The target was a bacterial GIY-YIG domain-containing protein, and the sequence used may be just one domain of it. The binding site combined a patch of beta strands with neighbouring helices and the very end of the chain, mixing hydrophobic side chains with several positively charged ones.

Target sequence: MAKATPYLVYILKCSNNTLYTGITTDLNRRINEHNKGNGAKYTSNKIPVKCVYSEKHPNRSSALKRESEIKSLPRSKKLVLIKT

The binder was an antibody Fv, which started as: VH: QVQLVQSGAEVKKPGASVKVSCKAFGYDFDFYRIHWVRQAPGQGLEWVGWISDEYVESNYAQKFQGRVTMTRDTSISTAYMELSRLRSDDTAVYYCARINPLILGLDIWGQGTMVTVSS VL: DIQMTQSPSSVSASVGDRVTIACRASESISDFLNWYQQRPGKAPQLLIYAASKLQSGVPSRFSGSGSGTDFTLTINSLQPEDFATYYCQQIDDYPVTFGGGTKLEIK

Backbone model:
């Protein structure tokens, strides 16, 4: 049984103060990709970005489900999640 | 069973420091943040802060800024709170508690650690 | 800081009674309000989250209501094990703050 690589569900604060949610197995690498304009279409013209939230998940399926849940939250609930 | 187990009671003199530990059992420690809340004898609950990870800075209540440091060691599923320059009004029970990000509530609490600061 | 004001500070009631505890926030916190029960000598336990949602394992005689600034915790058909202190907590903004508590005494 292979050791599971943890997935991270993360929230970035973009330069226009909007929030971007994503998943990755290497958050430092992914933040760097975003800040080079190569991370996502949404963030490419809203750099620099800063990670303001992360949570670990044991597998991709769990991370994708959580990413979808977070994306569906209103901004006010995302801000509470970030602060807690 | 899911639980948080804290280190034992401490008696300290003013000016000293104390470091309280909080060890998690029965769940994956890495998936949940830990908050610290204190309660002076006969008083209510007061939030101290929550612990960082490598991506996001810790968040401390203003009155503890500069005196509190929260850390964790994920290899042993343990969180720590260190409070320095202790004074008599720091006498309290200190609780660690897990935040559940799905409900945004402190759903598991440690048993508490009494810290007594007396000259 | 968001100040949380609980009332009453204490209440005395009989087994079987309905008890209502109030919590007021100094500014709107939407539904970011939790309720905790603390029995003497014990750690707090989560009862209600998101103002009105029952935590797993909590008896249905507990309920919460409110949004914005005014919130209530209701205990229907009070039981002997319900004597405790009850705290509201806002988590809308930091610092996270608690109400001053309401001590429920069983007659």
């Amino acid at each position: 049984m292979a050791k599971a690589t943890p997935y991270l569900v993360y929230i970035l604060k973009c330069s226009n103060n909007t929030l971007y949610t994503g998943i990755t197995t290497d958050l430092n690498r992914r933040i760097n990709e975003h800040n080079k304009g190569n991370g996502a279409k949404y963030t490419s013209n809203k750099i620099p970005v800063k990670c303001v939230y992360s949570e670990k998940h044991p597998n991709r399926s769990s991370a994708l489900k959580r990413e979808s849940e977070i994306k569906s939250l209103p901004r006010s609930k995302k801000l509470v999640l970030i602060k807690t | 069973q899911v639980q948080l187990v804290q280190s034992g009671a401490e008696v300290k003199k003013p000016g000293a420091s104390v470091k309280v530990s909080c060890k998690a059992f029965g769940y994956d420690f890495d998936f949940y943040r830990i908050h610290w809340v204190r309660q002076a004898p006969g008083q209510g609950l007061e939030w101290v802060g929550w612990i960082s990870d490598e991506y996001v800075e810790s968040n401390y209540a203003q009155k503890f800024q500069g005196r509190v440091t929260m850390t964790r060691d994920t290899s042993i599923s343990t969180a720590y709170m260190e409070l320095s320059r202790l004074r008599s009004d720091d006498t309290a029970v200190y609780y660690c508690a897990r935040i559940n990000p799905l409900i945004l509530g402190l759903d598991i609490w440690g048993q508490g650690t009494m810290v007594t600061v007396s000259s | 800081d968001i100040q949380m004001t609980q009332s009453p500070s204490s209440v005395s009631a009989s087994v079987g009674d309905r008890v209502t505890i109030a919590c007021r926030a100094s500014e709107s916190i939407s539904d970011f309000l939790n309720w905790y029960q603390q029995r003497p000598g014990k750690a707090p336990q989560l009862l209600i989250y998101a103002a009105s949602k029952l935590q797993s394992g909590v008896p249905s005689r507990f309920s919460g209501s409110g949004s914005g600034t005014d919130f209530t915790l209701t205990i229907n058909s009070l039981q002997p094990e319900d004597f405790a202190t009850y705290y509201c907590q806002q988590i809308d903004d930091y610092p996270v703050t608690f109400g001053g508590g309401t001590k429920l005494e069983i007659k």

HC and LC mark the antibody's heavy and light chains, each numbered sequentially rather than by an antibody scheme. All structures and binding effects here were computed, not measured, and may be mistaken.

## Round 1: HC 33 and 35

Two HC swaps, R to I at position 33 and H to G at position 35, together reduced predicted binding. HC R33 had rested against target Y53 and T84 and hydrogen-bonded to the backbone of I82 and T84, while HC H35 also touched T84. Neither replacement has a side chain that can hydrogen-bond, so the hold on the target's tail probably loosened. The variant had no reliable pose, and the two effects could not be separated.

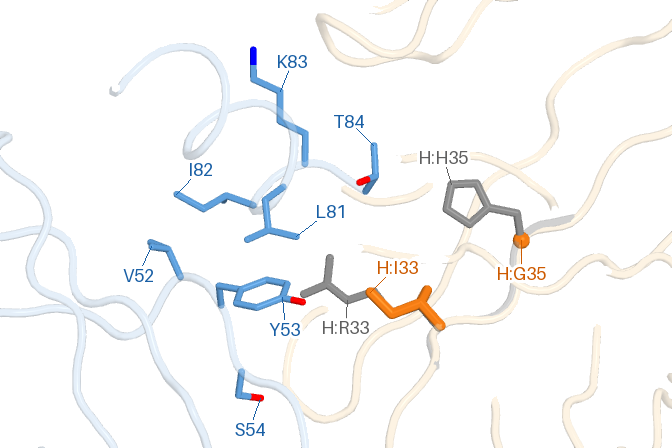
HC R to I at position 33 and H to G at position 35, overlaid on the earlier pose, with old side chains gray, new ones orange and target residues, including Y53, I82 and T84, blue. Only one of the repeated predictions is pictured each time, with dashes for its possible hydrogen bonds; the text counts only contacts that most of the models share.

## Round 2: HC 55

Y to W at HC position 55 came out behind the starting design, still the current lead, in the prediction. The tyrosine had nestled against target L8 and L27. Tryptophan's larger ring may not have fitted this hydrophobic patch, though its placement was uncertain.

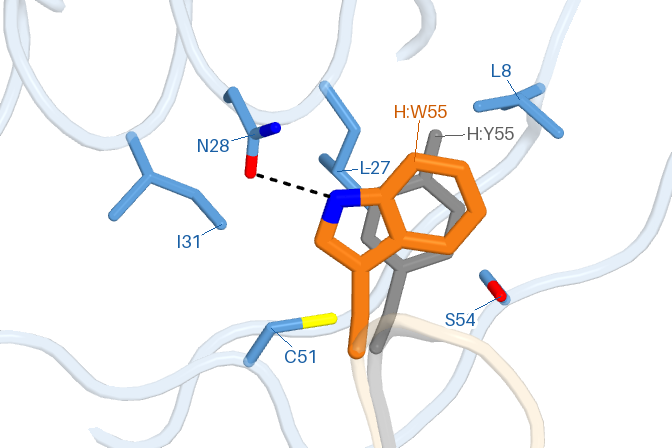
HC Y to W at position 55, near target L8, L27 and N28.

## Round 3: HC 55 and 101

Pairing Y to F at HC position 55 with P to V at HC position 101 was predicted to be deleterious. HC Y55 had met target L8 and L27, and the backbone of HC P101 had hydrogen-bonded to target R66. No dependable structure emerged, so the cost could have come from losing the tyrosine hydroxyl, freeing a loop that proline had stiffened, or both.

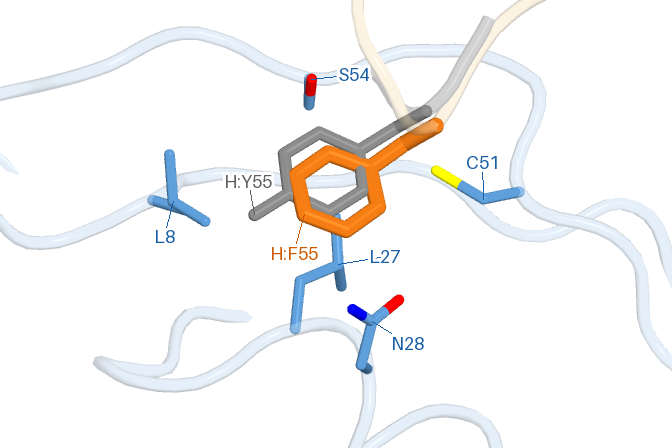
HC Y to F at position 55, beside target L8, L27 and S54.

## Round 4: LC 93

Predicted binding was reduced by D to Q at LC position 93. The aspartate, in CDR-L3, had formed a salt bridge with target K83. Glutamine could not be placed with confidence, but it is uncharged, which suggested that the attraction to this lysine mattered.

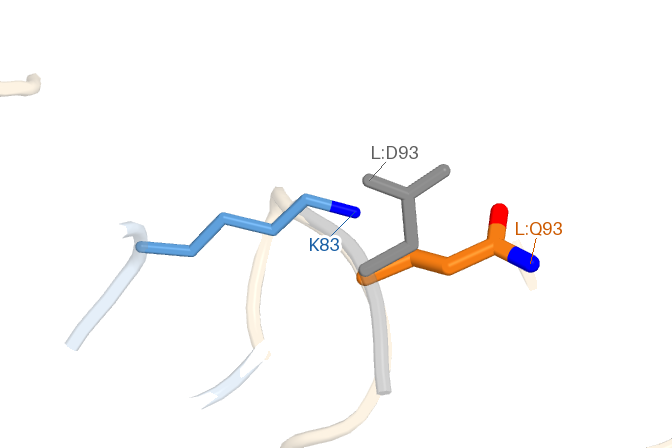
LC D to Q at position 93, with target K83.

## Round 5: HC 101 and LC 32

This round combined P to W at HC position 101 with F to Y at LC position 32, and it came out behind in the prediction. In the current lead, the HC P101 backbone bonded to target R66, and LC F32 lay against target S76, K77 and V80. The new contacts were unresolved. Both variants lacking the proline fell behind, hinting that it shaped CDR-H3, but each carried a second swap.

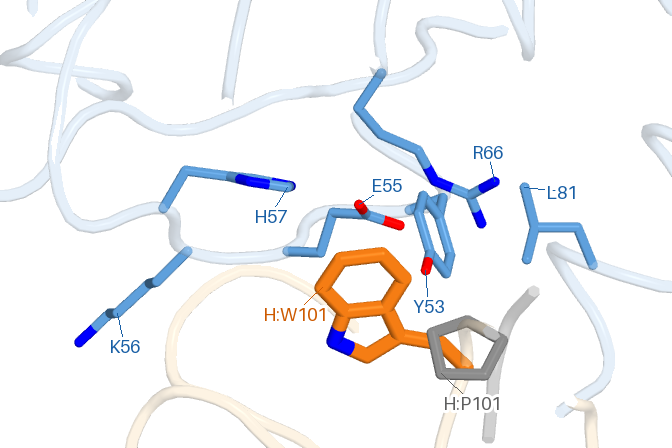
HC P to W at position 101, among target Y53, E55 and R66.

## Round 6: LC 32

F to E at LC position 32 was predicted to be neutral. Where phenylalanine had covered target S76, K77 and V80, glutamate kept the V80 contact and formed a salt bridge with K77. LC D31 also paired with that lysine, and HC I99 reached target T84. Charge pairing apparently made up for the lost aromatic surface. With no clear gain, the swap was not carried forward.

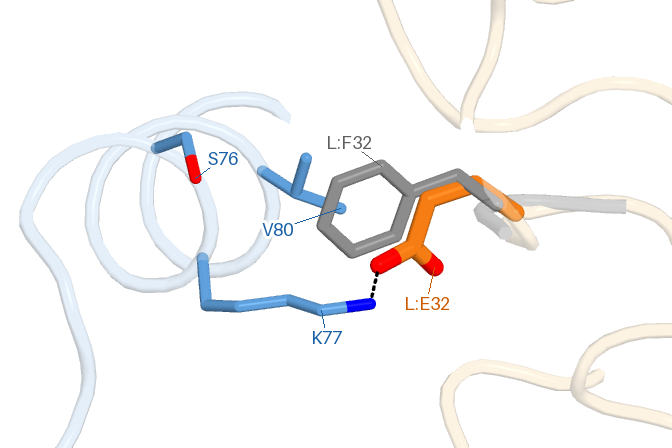
LC F to E at position 32, alongside target S76, K77 and V80.

## Round 7: HC 30

Swapping D to Y at HC position 30 reduced predicted binding. This CDR-H1 aspartate had leaned on target K56 and made a salt bridge with it. A tyrosine ring can lie along a lysine but supplies no opposite charge, a likely reason for the loss, although the modelled pose was too uncertain to confirm it.

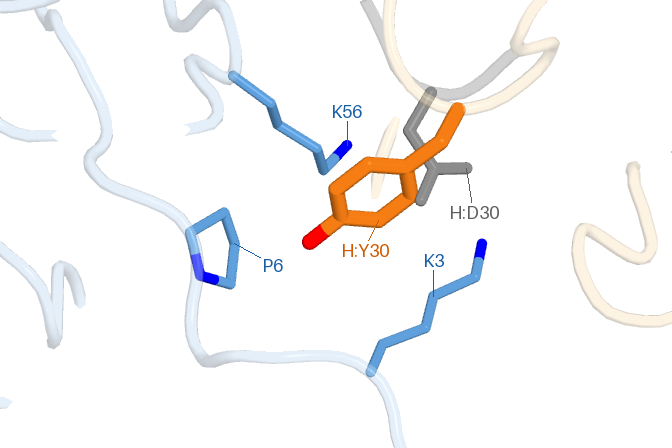
HC D to Y at position 30, near target K3, P6 and K56.

## Round 8: HC 50

W to T at HC position 50 was deleterious in the prediction. The tryptophan had done double duty, pressing against target K83 and T84 while hydrogen-bonding to the K83 backbone. The variant gave no trustworthy pose, and threonine was probably too short for either job.

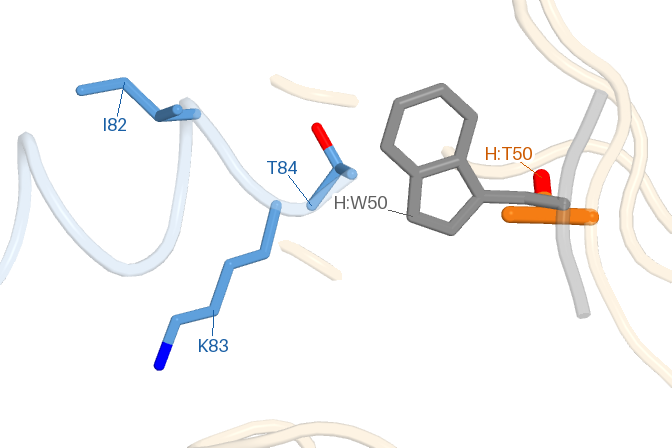
HC W to T at position 50, beside target I82, K83 and T84.

## Round 9: HC 33

A single swap, R to N at HC position 33, came out behind in the prediction. Arginine had stretched from target Y53 to the backbone of I82 and T84. Asparagine can donate hydrogen bonds too, but it is shorter and uncharged. Its contacts remained unclear, yet the result suggested that polarity alone was not enough here.

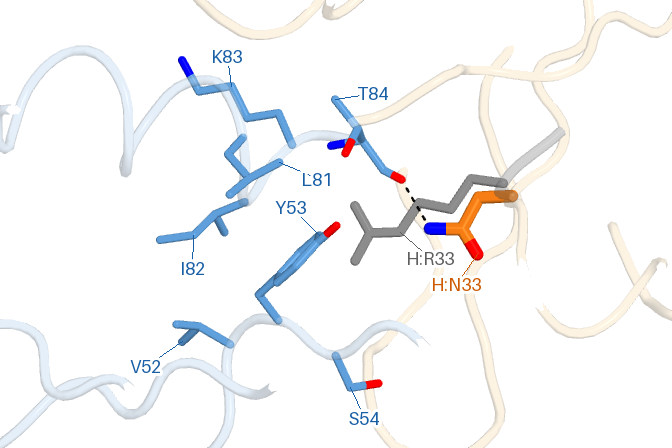
HC R to N at position 33, with target Y53, I82 and T84.

## Round 10: HC 53 and LC 32

D to K at HC position 53 arrived with F to S at LC position 32, and predicted binding was reduced. HC D53 had hydrogen-bonded to target S54, and LC F32 had sat on the target helix around V80. Lysine reversed the charge near an already positive surface, while serine offered neither phenylalanine's bulk nor glutamate's charge. Either could have hurt, and there was no reliable structure to consult.

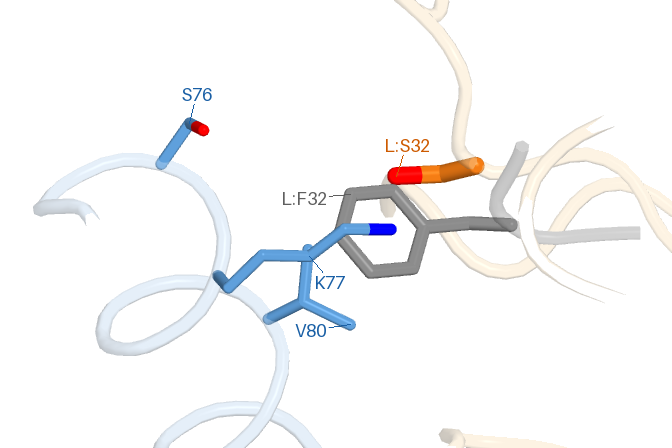
LC F to S at position 32, near target S76, K77 and V80.

## Round 11: HC 102

L to Y at HC position 102 improved predicted binding, and this variant became the current lead. Both the old and new CDR-H3 side chains lay against target R66, and elsewhere HC V56 gained a contact with target C51. An aromatic ring offers a broad face to arginine's flat, charged group, which may explain why tyrosine did better with the same partner.

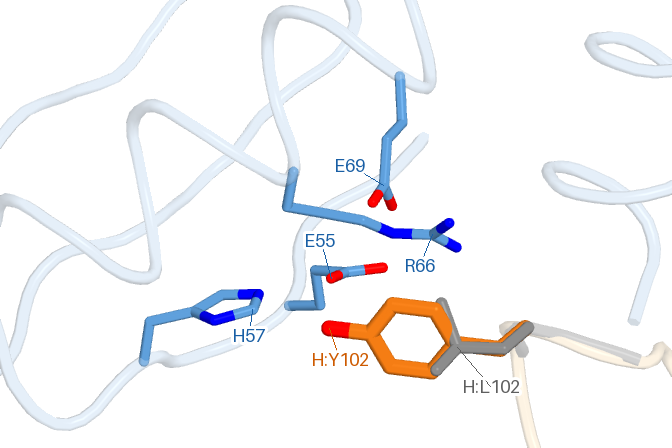
HC L to Y at position 102, among target H57, R66 and E69.

## Round 12: HC 33

R to Y at HC position 33 came out far behind the current lead in the prediction. Arginine's contacts with target Y53 and the backbone of I82 and T84 were again at stake, and tyrosine found no convincing placement. With isoleucine and asparagine also in losing variants, the position seemed to need arginine's combination of reach, charge and hydrogen-bond donors.

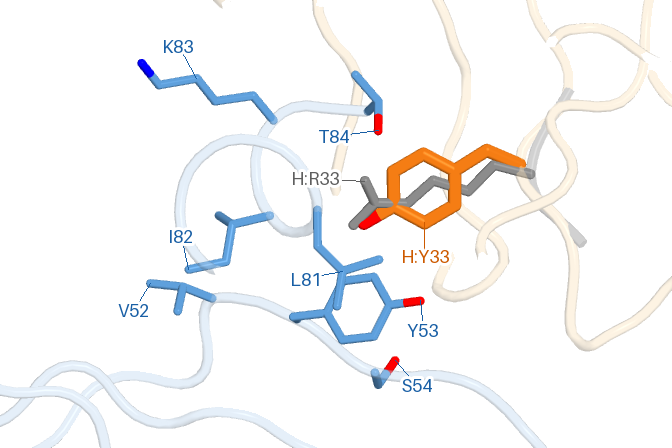
HC R to Y at position 33, overlaid on the earlier pose near target Y53, I82 and T84.

## Round 13: HC 104

Changing L to D at HC position 104 sharply reduced predicted binding. In the current lead, the leucine was tucked against target K77, V80 and L81. The new arrangement was uncertain, but burying a charge against valine and leucine is usually costly, and the nearby lysine apparently could not compensate.

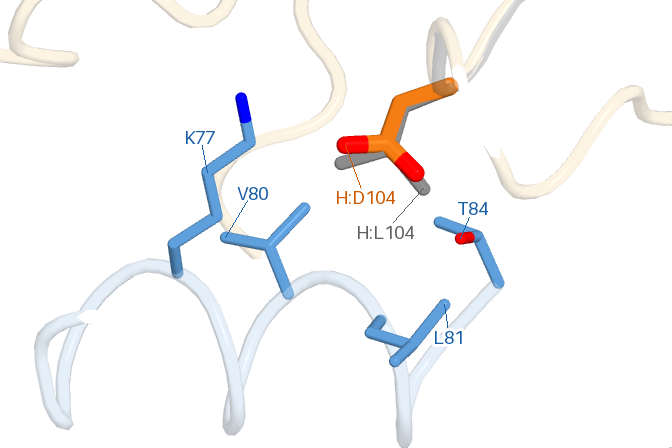
HC L to D at position 104, overlaid on the earlier pose beside target K77, V80 and L81.

## Round 14: LC 91

I to V at LC position 91 was predicted to be beneficial and joined HC Y102 in the current lead. Isoleucine had touched target V80, whereas valine, one carbon smaller, touched target T84. CDR-L3 may have settled differently against the target's tail, though trading one contact for another did not itself explain the gain.

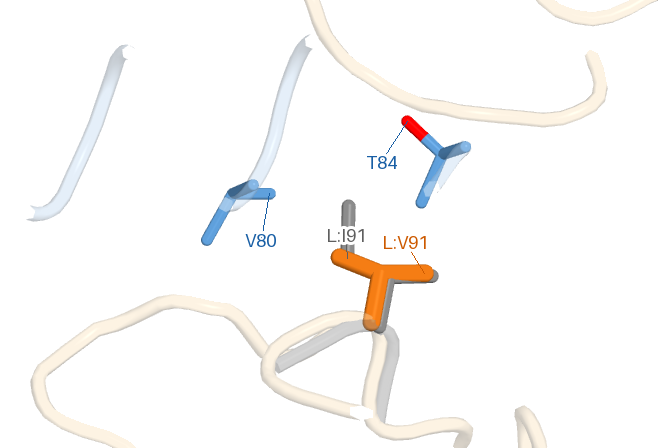
LC I to V at position 91, with target V80 and T84.

## Round 15: LC 96

V to F at LC position 96 was predicted to be strongly deleterious, so the current lead kept its valine. That residue had made no consistent contact with the target, and the variant could not be positioned reliably. The larger ring may have crowded its neighbours in this particular design, but the contacts offered no explanation.

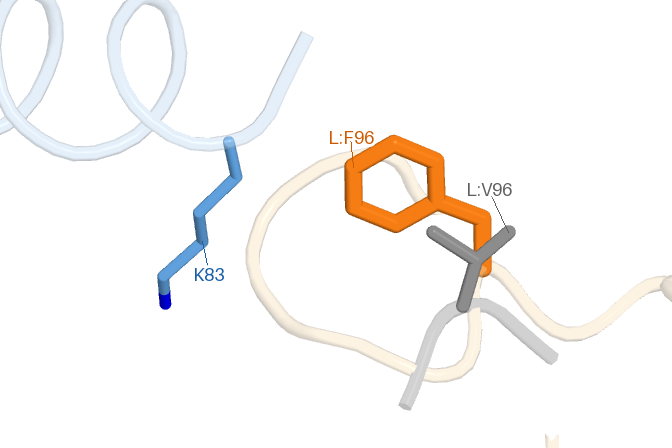
LC V to F at position 96, near target K83.

## Round 16: HC 58

S to P at HC position 58 came out ahead in the prediction and was carried forward. Neither residue made lasting contact with the target. Elsewhere, however, HC E54 gained a salt bridge with target K56, HC H35 regained its contact with target T84, and LC V91 added a backbone hydrogen bond to T84. Proline restricts the backbone, so it may have helped indirectly by steadying CDR-H2.

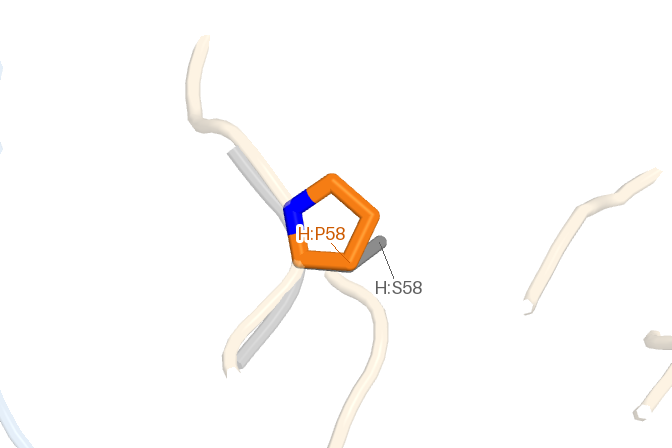
HC S to P at position 58, with no target residue close enough to show.

## Round 17: LC 91 and 96

Two LC swaps, V to I at position 91 and V to F at position 96, together improved predicted binding and were kept. The restored LC I91 touched target V80 as well as T84, but lacked valine's backbone hydrogen bond. LC F96 reached target K83 and T84, which the smaller residue had not engaged. LC D92 gained a backbone hydrogen bond to target K83 and LC F32 met target S76, although LC K53 came close to the like-charged target K77.

The same phenylalanine had fallen far behind in round 15. This time it came with LC I91 and HC P58, so its effect seemed to depend on one or both of them.

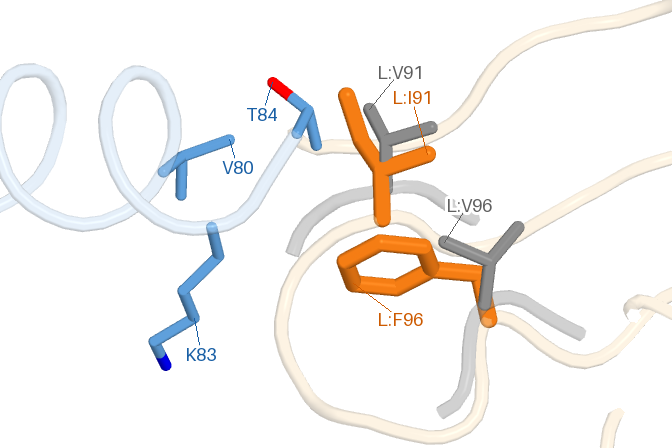
LC V to I at position 91 and V to F at position 96, beside target V80, K83 and T84.

## The top-ranked design

The round 17 variant ranked highest, far ahead of the start in predicted binding. It differed from the start by S to P at HC position 58, L to Y at HC position 102 and V to F at LC position 96.

Its sequence was: VH: QVQLVQSGAEVKKPGASVKVSCKAFGYDFDFYRIHWVRQAPGQGLEWVGWISDEYVEPNYAQKFQGRVTMTRDTSISTAYMELSRLRSDDTAVYYCARINPYILGLDIWGQGTMVTVSS VL: DIQMTQSPSSVSASVGDRVTIACRASESISDFLNWYQQRPGKAPQLLIYAASKLQSGVPSRFSGSGSGTDFTLTINSLQPEDFATYYCQQIDDYPFTFGGGTKLEIK

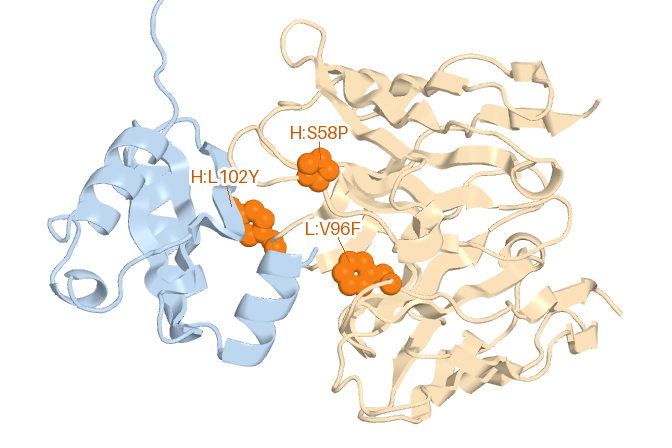
The final complex, with the target pale blue, the binder pale orange and side chains that differ from the start as orange spheres.

## What the predictions favored

The predictions favored a close hold on the target's tail, I82 to T84. HC R33, H35 and W50 supplied hydrogen bonds to its backbone, with LC I91, Y94 and F96 adding hydrophobic and aromatic surface. Next door, target V80 and L81 suited a nonpolar partner such as HC L104.

The target's lysines favored acidic partners: HC D30 and E54 for K56, and LC D93 for K83. LC position 32, facing target K77, accepted either phenylalanine or glutamate. Tyrosine was preferred at HC 102 against target R66, and at HC 55 against target L8 and L27. Proline was favored at HC 58 and possibly HC 101, perhaps for loop shape.

The swaps to avoid, by these predictions, were those that replaced HC R33, put an acid at HC 104, shrank HC W50, enlarged HC Y55 or removed the charge from HC D30 or LC D93. A large ring at LC 96 was favored only in the design that also carried LC I91 and HC P58.